User: What surface of the target, a VOC domain-containing protein, does the nanobody cover?

Model: In the models, it covers a patch of beta strands, the adjoining loops and a helical stretch, where aromatic and aliphatic side chains lie among charged ones. All structures and outcomes here are predicted, and none is measured.

User: These are the sequences, each numbered sequentially rather than by an antibody scheme.

Target: MIKFAYTILYVQNVTKTVDFYEKAFGFTRKFIAPGNDYAELLVGETTLSFAAVALAKTNLKNGFIESNLEDKPFGIEIGFTTDNVIETIATAEKAGALIVENPKTKPWGQTVAYLRDPDGFLIEICTPMN

Starting nanobody: EVQLVESGGGLVQPGGSLRLSCAASGRTDSIEVMAWFRQAPGQEREFVAGILLYPYIFLYADSVRGRFTNSRDNSKNTLYLQMNSLRAEDTAVYYCAALVEIPLGDLDSPEEWDYWGQGTLVTVSS

In silico complex, binder last:
Amino acid sequence: MIKFAYTILYVQNVTKTVDFYEKAFGFTRKFIAPGNDYAELLVGETTLSFAAVALAKTNLKNGFIESNLEDKPFGIEIGFTTDNVIETIATAEKAGALIVENPKTKPWGQTVAYLRDPDGFLIEICTPMN
Amino acid sequence: EVQLVESGGGLVQPGGSLRLSCAASGRTDSIEVMAWFRQAPGQEREFVAGILLYPYIFLYADSVRGRFTNSRDNSKNTLYLQMNSLRAEDTAVYYCAALVEIPLGDLDSPEEWDYWGQGTLVTVSS
């Protein structure tokens, strides 16, 4: 049986990235592995995690494109829901996020904003769909 | 209910090699992390190398990266540490450790680890 178990972001400094997600969104680290090359966040039913670029390169002989803020974000996004999008993006910006799209209320009633984390990954912040 | 038994320690000259083994028994299917720590005389116990079993990642302290290599025999629940290019500062008692339930926080501290072996002495001396 196949399960969707992990999303793993490859980042330059795992500890620094974990600190950002804690400050920006109030998540709590589940753990940082010994050697600081891998970490997991407590974010709900699935696992959001980070691996150092140096560690990830040991597993991928043909490499990968590293995320960074100087380039466009990869064509993926990570979505978080909140009841207060405006407050959340303000806190995230103070923690180091880049606001890409300011909050907009969609015709169906959802408020949506877009950020990039300091590693350049695209994040959607939106109100829940009920 | 995990037991860990180390073997393979000994006396070796600088530049030499040793291979340590850690055999796990008991509730081994619940182990999430295995690691080697070491304690030199007068020093605190420090992380050396390890393996996170899911998503199966080998981990190394900077002081040993490139010289030490982890491997694991999943069918035997045995963690191996191949130590090459040994130096005098590698002299220590080497401990195997295991985590059954990963605690919240940073796993560098020996206090966070559930199970420990009795240790095997490695002496690097001319």

Each mutation is made on the current lead, initially this nanobody. What does Ile102Gly in CDR3 do?

Model: It is predicted to be deleterious. Neither the starting design nor the mutant is placed reliably on the target, so contacts cannot explain the difference.

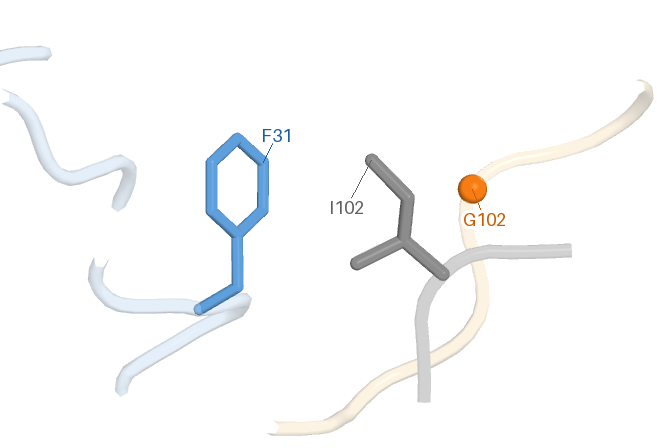
Ile102Gly near target Phe31, with the old side chain in gray, the new in orange and target residues in blue. In every panel, a dashed line is a polar contact in that particular model; some don't hold up in repeat predictions, and the text doesn't count them.

User: What about Ile57Tyr in CDR2?

Model: This is computed to be strongly favorable, and it becomes the current lead. The binder now has a credible pose, with Tyr57 resting against target Tyr38, Ala51, Leu55 and Asn59. The broad ring probably anchors CDR2 by spanning the strands and the helix.

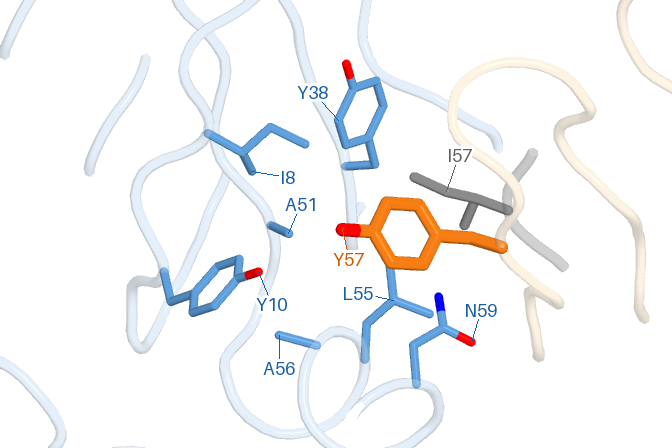
Ile57Tyr with target Ile8, Tyr10, Tyr38, Ala51, Leu55, Ala56 and Asn59.

User: How does Asp106Trp in CDR3 fare?

Model: The mutation is predicted to be deleterious. Asp106 forms a salt bridge with target Arg29 and touches Ile32. Tryptophan lies against both and reaches Thr15 and Asn36, but cannot pair charges. Binder Tyr54 and Leu59 also lose packing, so the wider contact apparently fails to repay the losses.

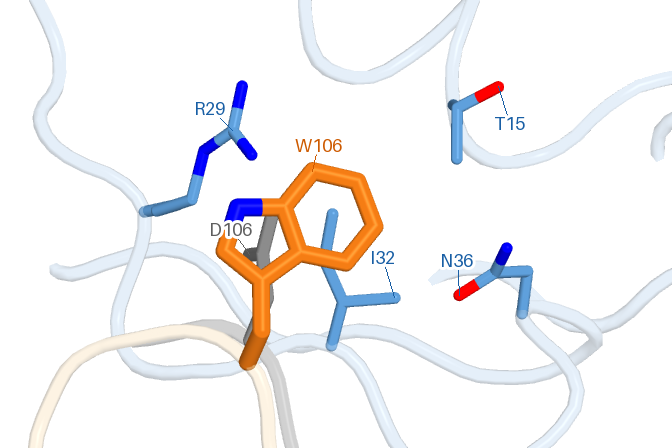
Asp106Trp with target Thr15, Arg29, Ile32 and Asn36.

User: And its neighbor, Gly105Val?

Model: Valine is computed to be unfavorable. Gly105 makes backbone hydrogen bonds with target Lys30 and Ile32, whereas Val105 only grazes Lys30 and Phe31, and the binder's Asp106 salt bridge disappears. Having no side chain may let glycine bring the backbones close.

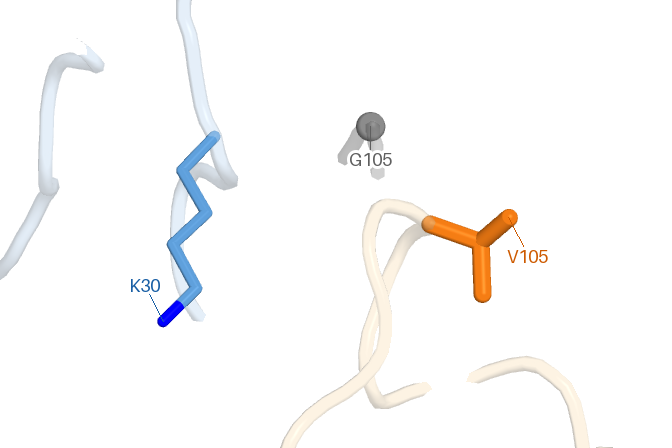
Gly105Val beside target Lys30.

User: What happens with Gly105Phe?

Model: It is predicted to be deleterious too. The same backbone bonds vanish, and the ring merely brushes target Lys30 and Phe31. Binder Arg65 gains a hydrogen bond to the target's Gly35 backbone, but the ring seems to find no pocket to fill.

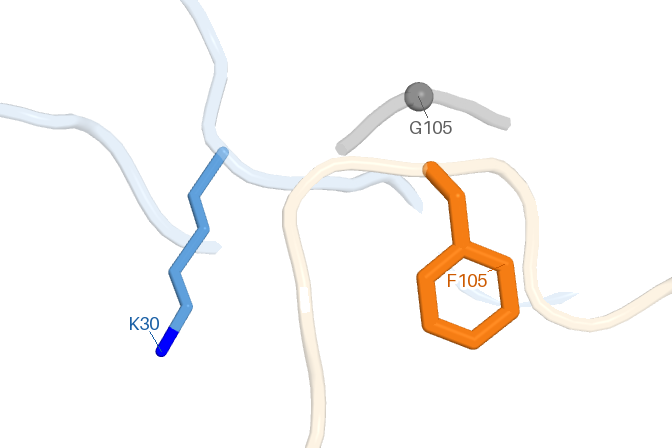
Gly105Phe beside target Lys30.

User: What does Leu59Met do in CDR2?

Model: The computed effect is strongly unfavorable. Binder Leu59 sits against target Pro34 and Leu55, and with methionine the pose becomes uncertain. Both are hydrophobic, so leucine's branched, less flexible shape may be what matters.

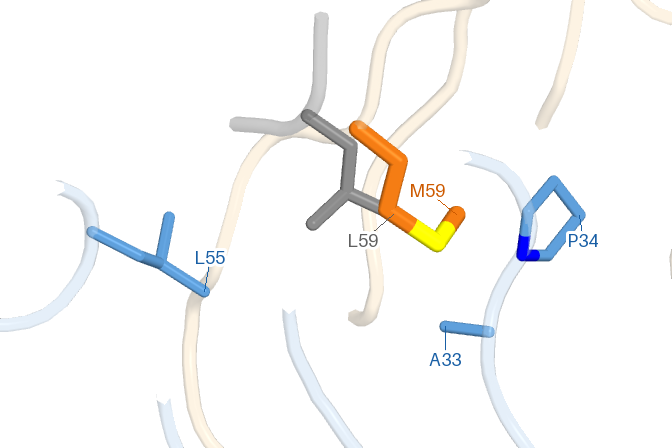
Leu59Met with target Ala33, Pro34 and Leu55.

User: And Asp108Leu in CDR3?

Model: That is predicted to be deleterious. Asp108 hydrogen-bonds to target Asn36 and the backbone of Gly35. Leucine exchanges these bonds for contact with Pro34, while binder Leu59, Asp106 and Leu107 lose packing on the same stretch. A polar group seems better suited to this loop edge.

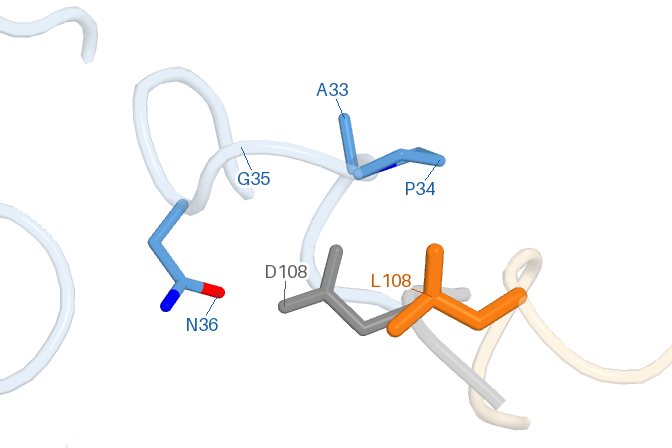
Asp108Leu with target Ala33, Pro34, Gly35 and Asn36.

User: How about Pro55Val in CDR2?

Model: It is predicted to be beneficial and joins Tyr57 in the current lead. Proline contacts target Tyr6, Ile8 and Tyr38. Valine keeps only Tyr6 but adds a backbone hydrogen bond to target Asn59. Among other shifts, binder Tyr54 gains a hydrogen bond to target Glu40, and Tyr57 reaches target Ala56. Removing proline's ring plausibly lets the loop settle differently.

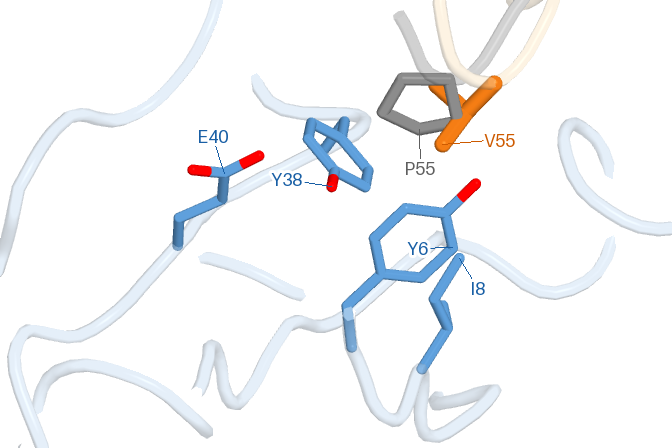
Pro55Val with target Tyr6, Ile8, Tyr38 and Glu40.

User: What is the effect of Pro103Trp in CDR3?

Model: It is predicted to be neutral, so the current lead keeps proline. Either residue only skims target Lys30, suggesting that the added bulk goes unused. Binder Gly105 loses its backbone bond to Lys30, with no evident net cost.

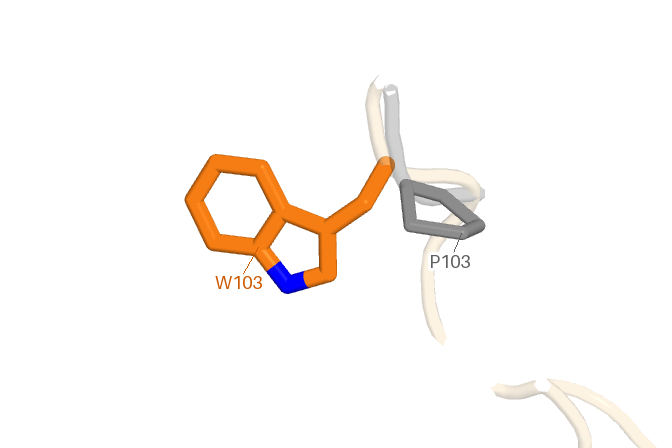
Pro103Trp, with no target residue near enough to draw.

User: And Tyr57Asn?

Model: Asparagine is computed to be highly unfavorable. It touches target Leu55 and hydrogen-bonds to Asn59, but gives up the ring's contacts with Tyr38, Ala51 and Ala56. Binder Tyr54 and Tyr56 also lose backbone hydrogen bonds. A small polar group apparently cannot replace broad packing here.

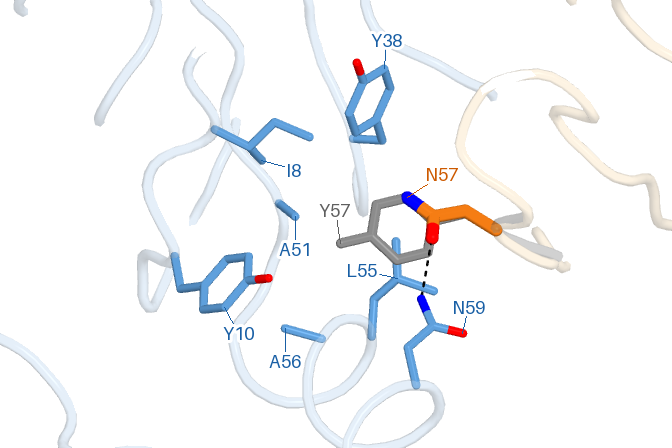
Tyr57Asn with target Ile8, Tyr10, Tyr38, Ala51, Leu55, Ala56 and Asn59.

User: What comes of Leu52Tyr in CDR2?

Model: The prediction is strongly deleterious. Leu52 nestles against target Tyr38, while the mutant has no dependable pose. The space may be too tight for a ring, though without a pose that remains a guess.

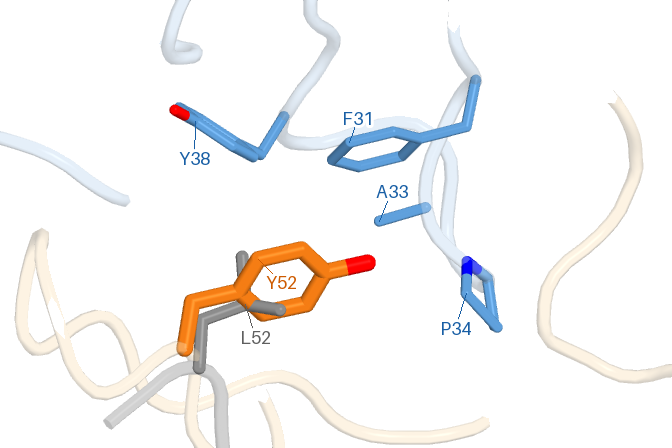
Leu52Tyr with target Phe31, Ala33, Pro34 and Tyr38.

User: And Leu104Val in CDR3?

Model: This mutation is computed to be favorable and is carried into the current lead. Leucine contacts target Lys30 and Leu42, and valine retains only Lys30. The contacts do not explain the gain, although valine's preference for an extended backbone might suit a segment running alongside a strand.

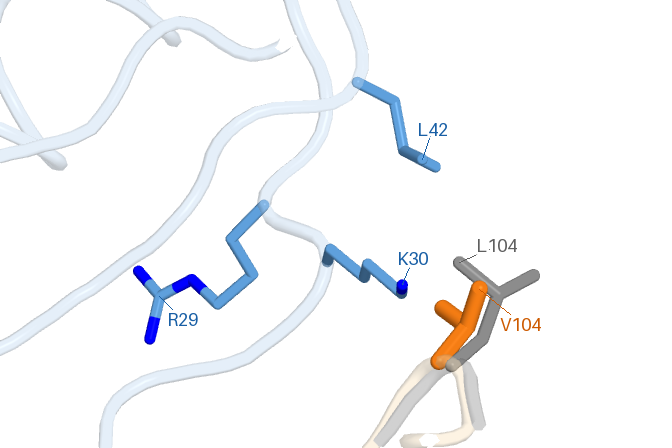
Leu104Val with target Arg29, Lys30 and Leu42.

User: How does Tyr54His in CDR2 compare?

Model: Histidine is predicted to be deleterious. Tyr54 lies against target Tyr6 and Glu40 and hydrogen-bonds to Glu40. His54 keeps a bond to Glu40 and adds a backbone bond to Tyr6, but loses the packing on both. That suggests the larger ring contributes beyond hydrogen bonding.

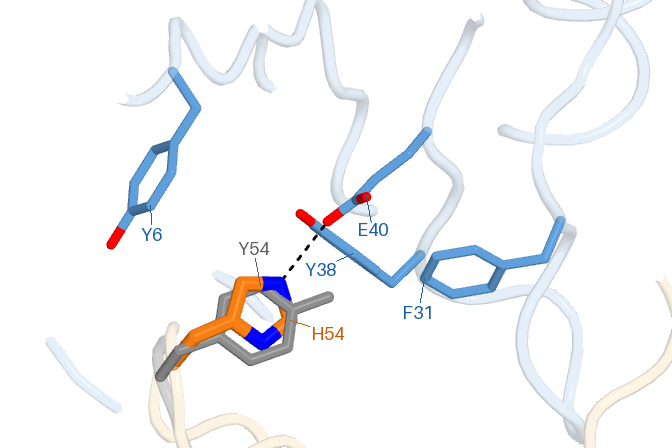
Tyr54His with target Tyr6, Phe31, Tyr38 and Glu40.

User: What does Gly105Val do with Val55 and Val104 in place?

Model: Again it is computed to be unfavorable. This time position 105 keeps its backbone bond to target Lys30, but binder Ile102 loses both its backbone bond and its packing there. Across these mutants, a side chain at 105 seems to disturb how CDR3 lies along the target, though the contacts lost vary.

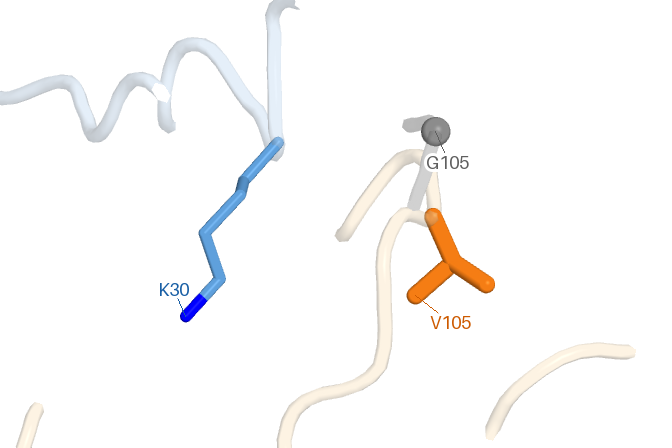
Gly105Val beside target Lys30.

User: And Leu107Ala in CDR3?

Model: A strongly deleterious effect is predicted. Like leucine, alanine touches target Phe31 and Pro34, and it adds a backbone bond with Ile32. However, binder Arg65 and Ile102 lose hydrogen bonds to the target, and CDR2 contacts shift. Leucine's bulk probably fills space that keeps the surrounding residues in position.

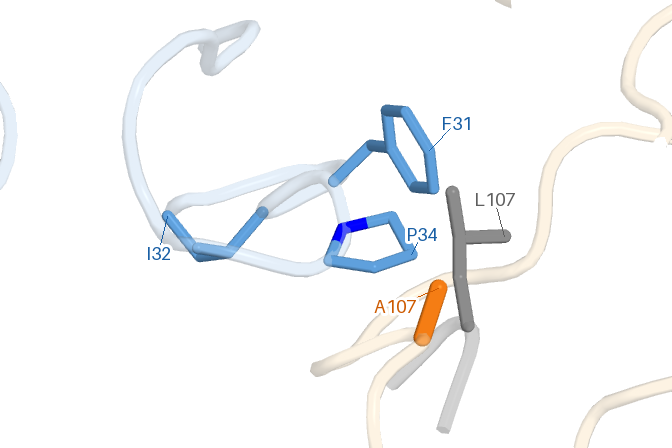
Leu107Ala with target Phe31, Ile32 and Pro34.

User: What about Pro103Trp now that its neighbor is Val104?

Model: Here it is computed to be unfavorable. Proline lightly touches target Lys30 and Phe31, and tryptophan only Lys30. So small a change does not explain the result, but a mutation that is neutral in one background need not be in another.

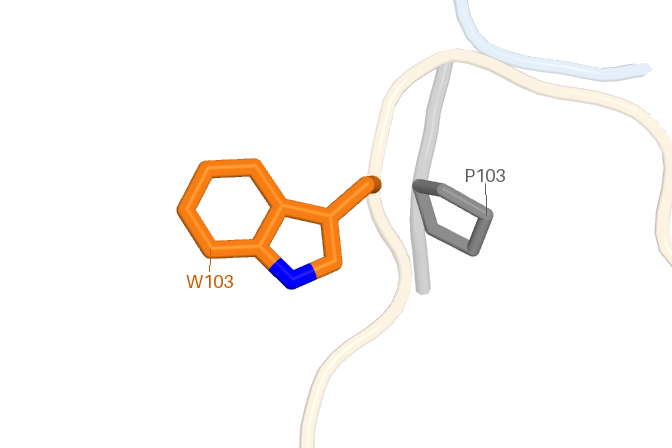
Pro103Trp, with no target residue within drawing range.

User: And the reversion Tyr57Ile?

Model: It is predicted to be highly deleterious. Isoleucine still meets target Tyr38 and Leu55 but misses Ala51, Ala56 and Asn59, and binder Tyr56 and Ile102 lose backbone hydrogen bonds. Together with the asparagine mutant, this suggests the site needs the ring's reach as well as a nonpolar surface.

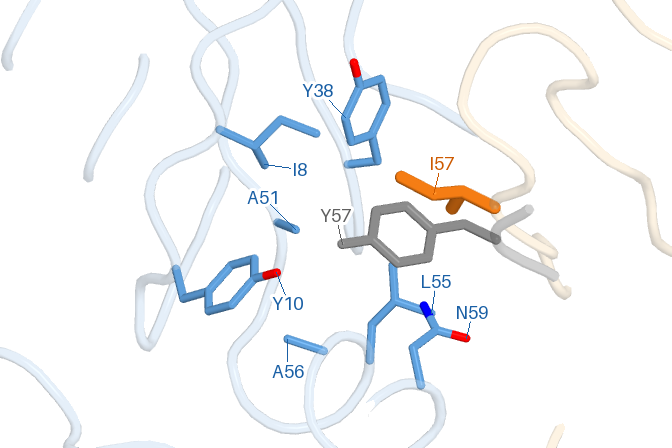
Tyr57Ile with target Ile8, Tyr10, Tyr38, Ala51, Leu55, Ala56 and Asn59.

User: Which design is best overall?

Model: The one combining Ile57Tyr, Pro55Val and Leu104Val. It is computed to be far more favorable than the start, with a confidently modelled interface.

Its sequence is: EVQLVESGGGLVQPGGSLRLSCAASGRTDSIEVMAWFRQAPGQEREFVAGILLYVYYFLYADSVRGRFTNSRDNSKNTLYLQMNSLRAEDTAVYYCAALVEIPVGDLDSPEEWDYWGQGTLVTVSS

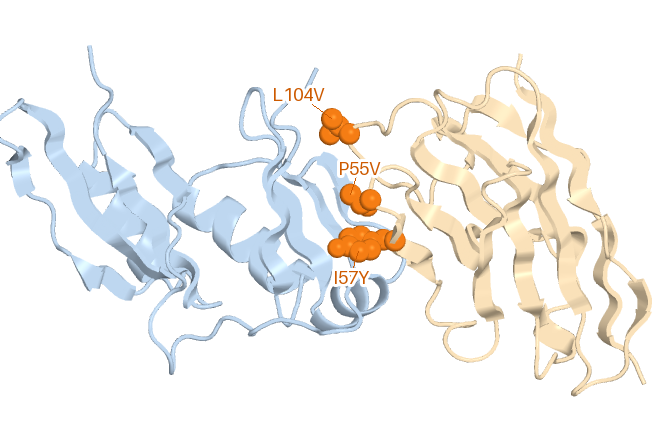
The whole final complex, with the target pale blue, the binder pale orange and side chains that differ from the start as orange spheres.

User: So what does this target want from a binder?

Model: In CDR2, the predictions favor tyrosine at 57, spanning target Tyr38, Ala51 and the helix, and tyrosine at 54, against target Tyr6 and Glu40. They favor leucines at 52 and 59, meeting target Tyr38 and Ala33 respectively, and valine over proline at 55, where the backbone joins that of binder Tyr56 in bonding to target Asn59.

In CDR3, they favor Ile102, Val104 and an unencumbered Gly105 along target Lys30, with a full-sized Leu107 on target Phe31 and Pro34. Aspartate is preferred to the hydrophobic replacements tried at 106 and 108, although their early polar contacts are absent from the final model. Framework Phe47 on target Pro34, and Arg65 at target Gly35 and Asp37, complete the interface but are untested by mutation.

The predictions argue against shrinking binder positions 54, 57 or 107, adding bulk at 52, 103 or 105, and putting methionine at 59. They favor side chains that fit their space while preserving the backbone hydrogen bonds around them.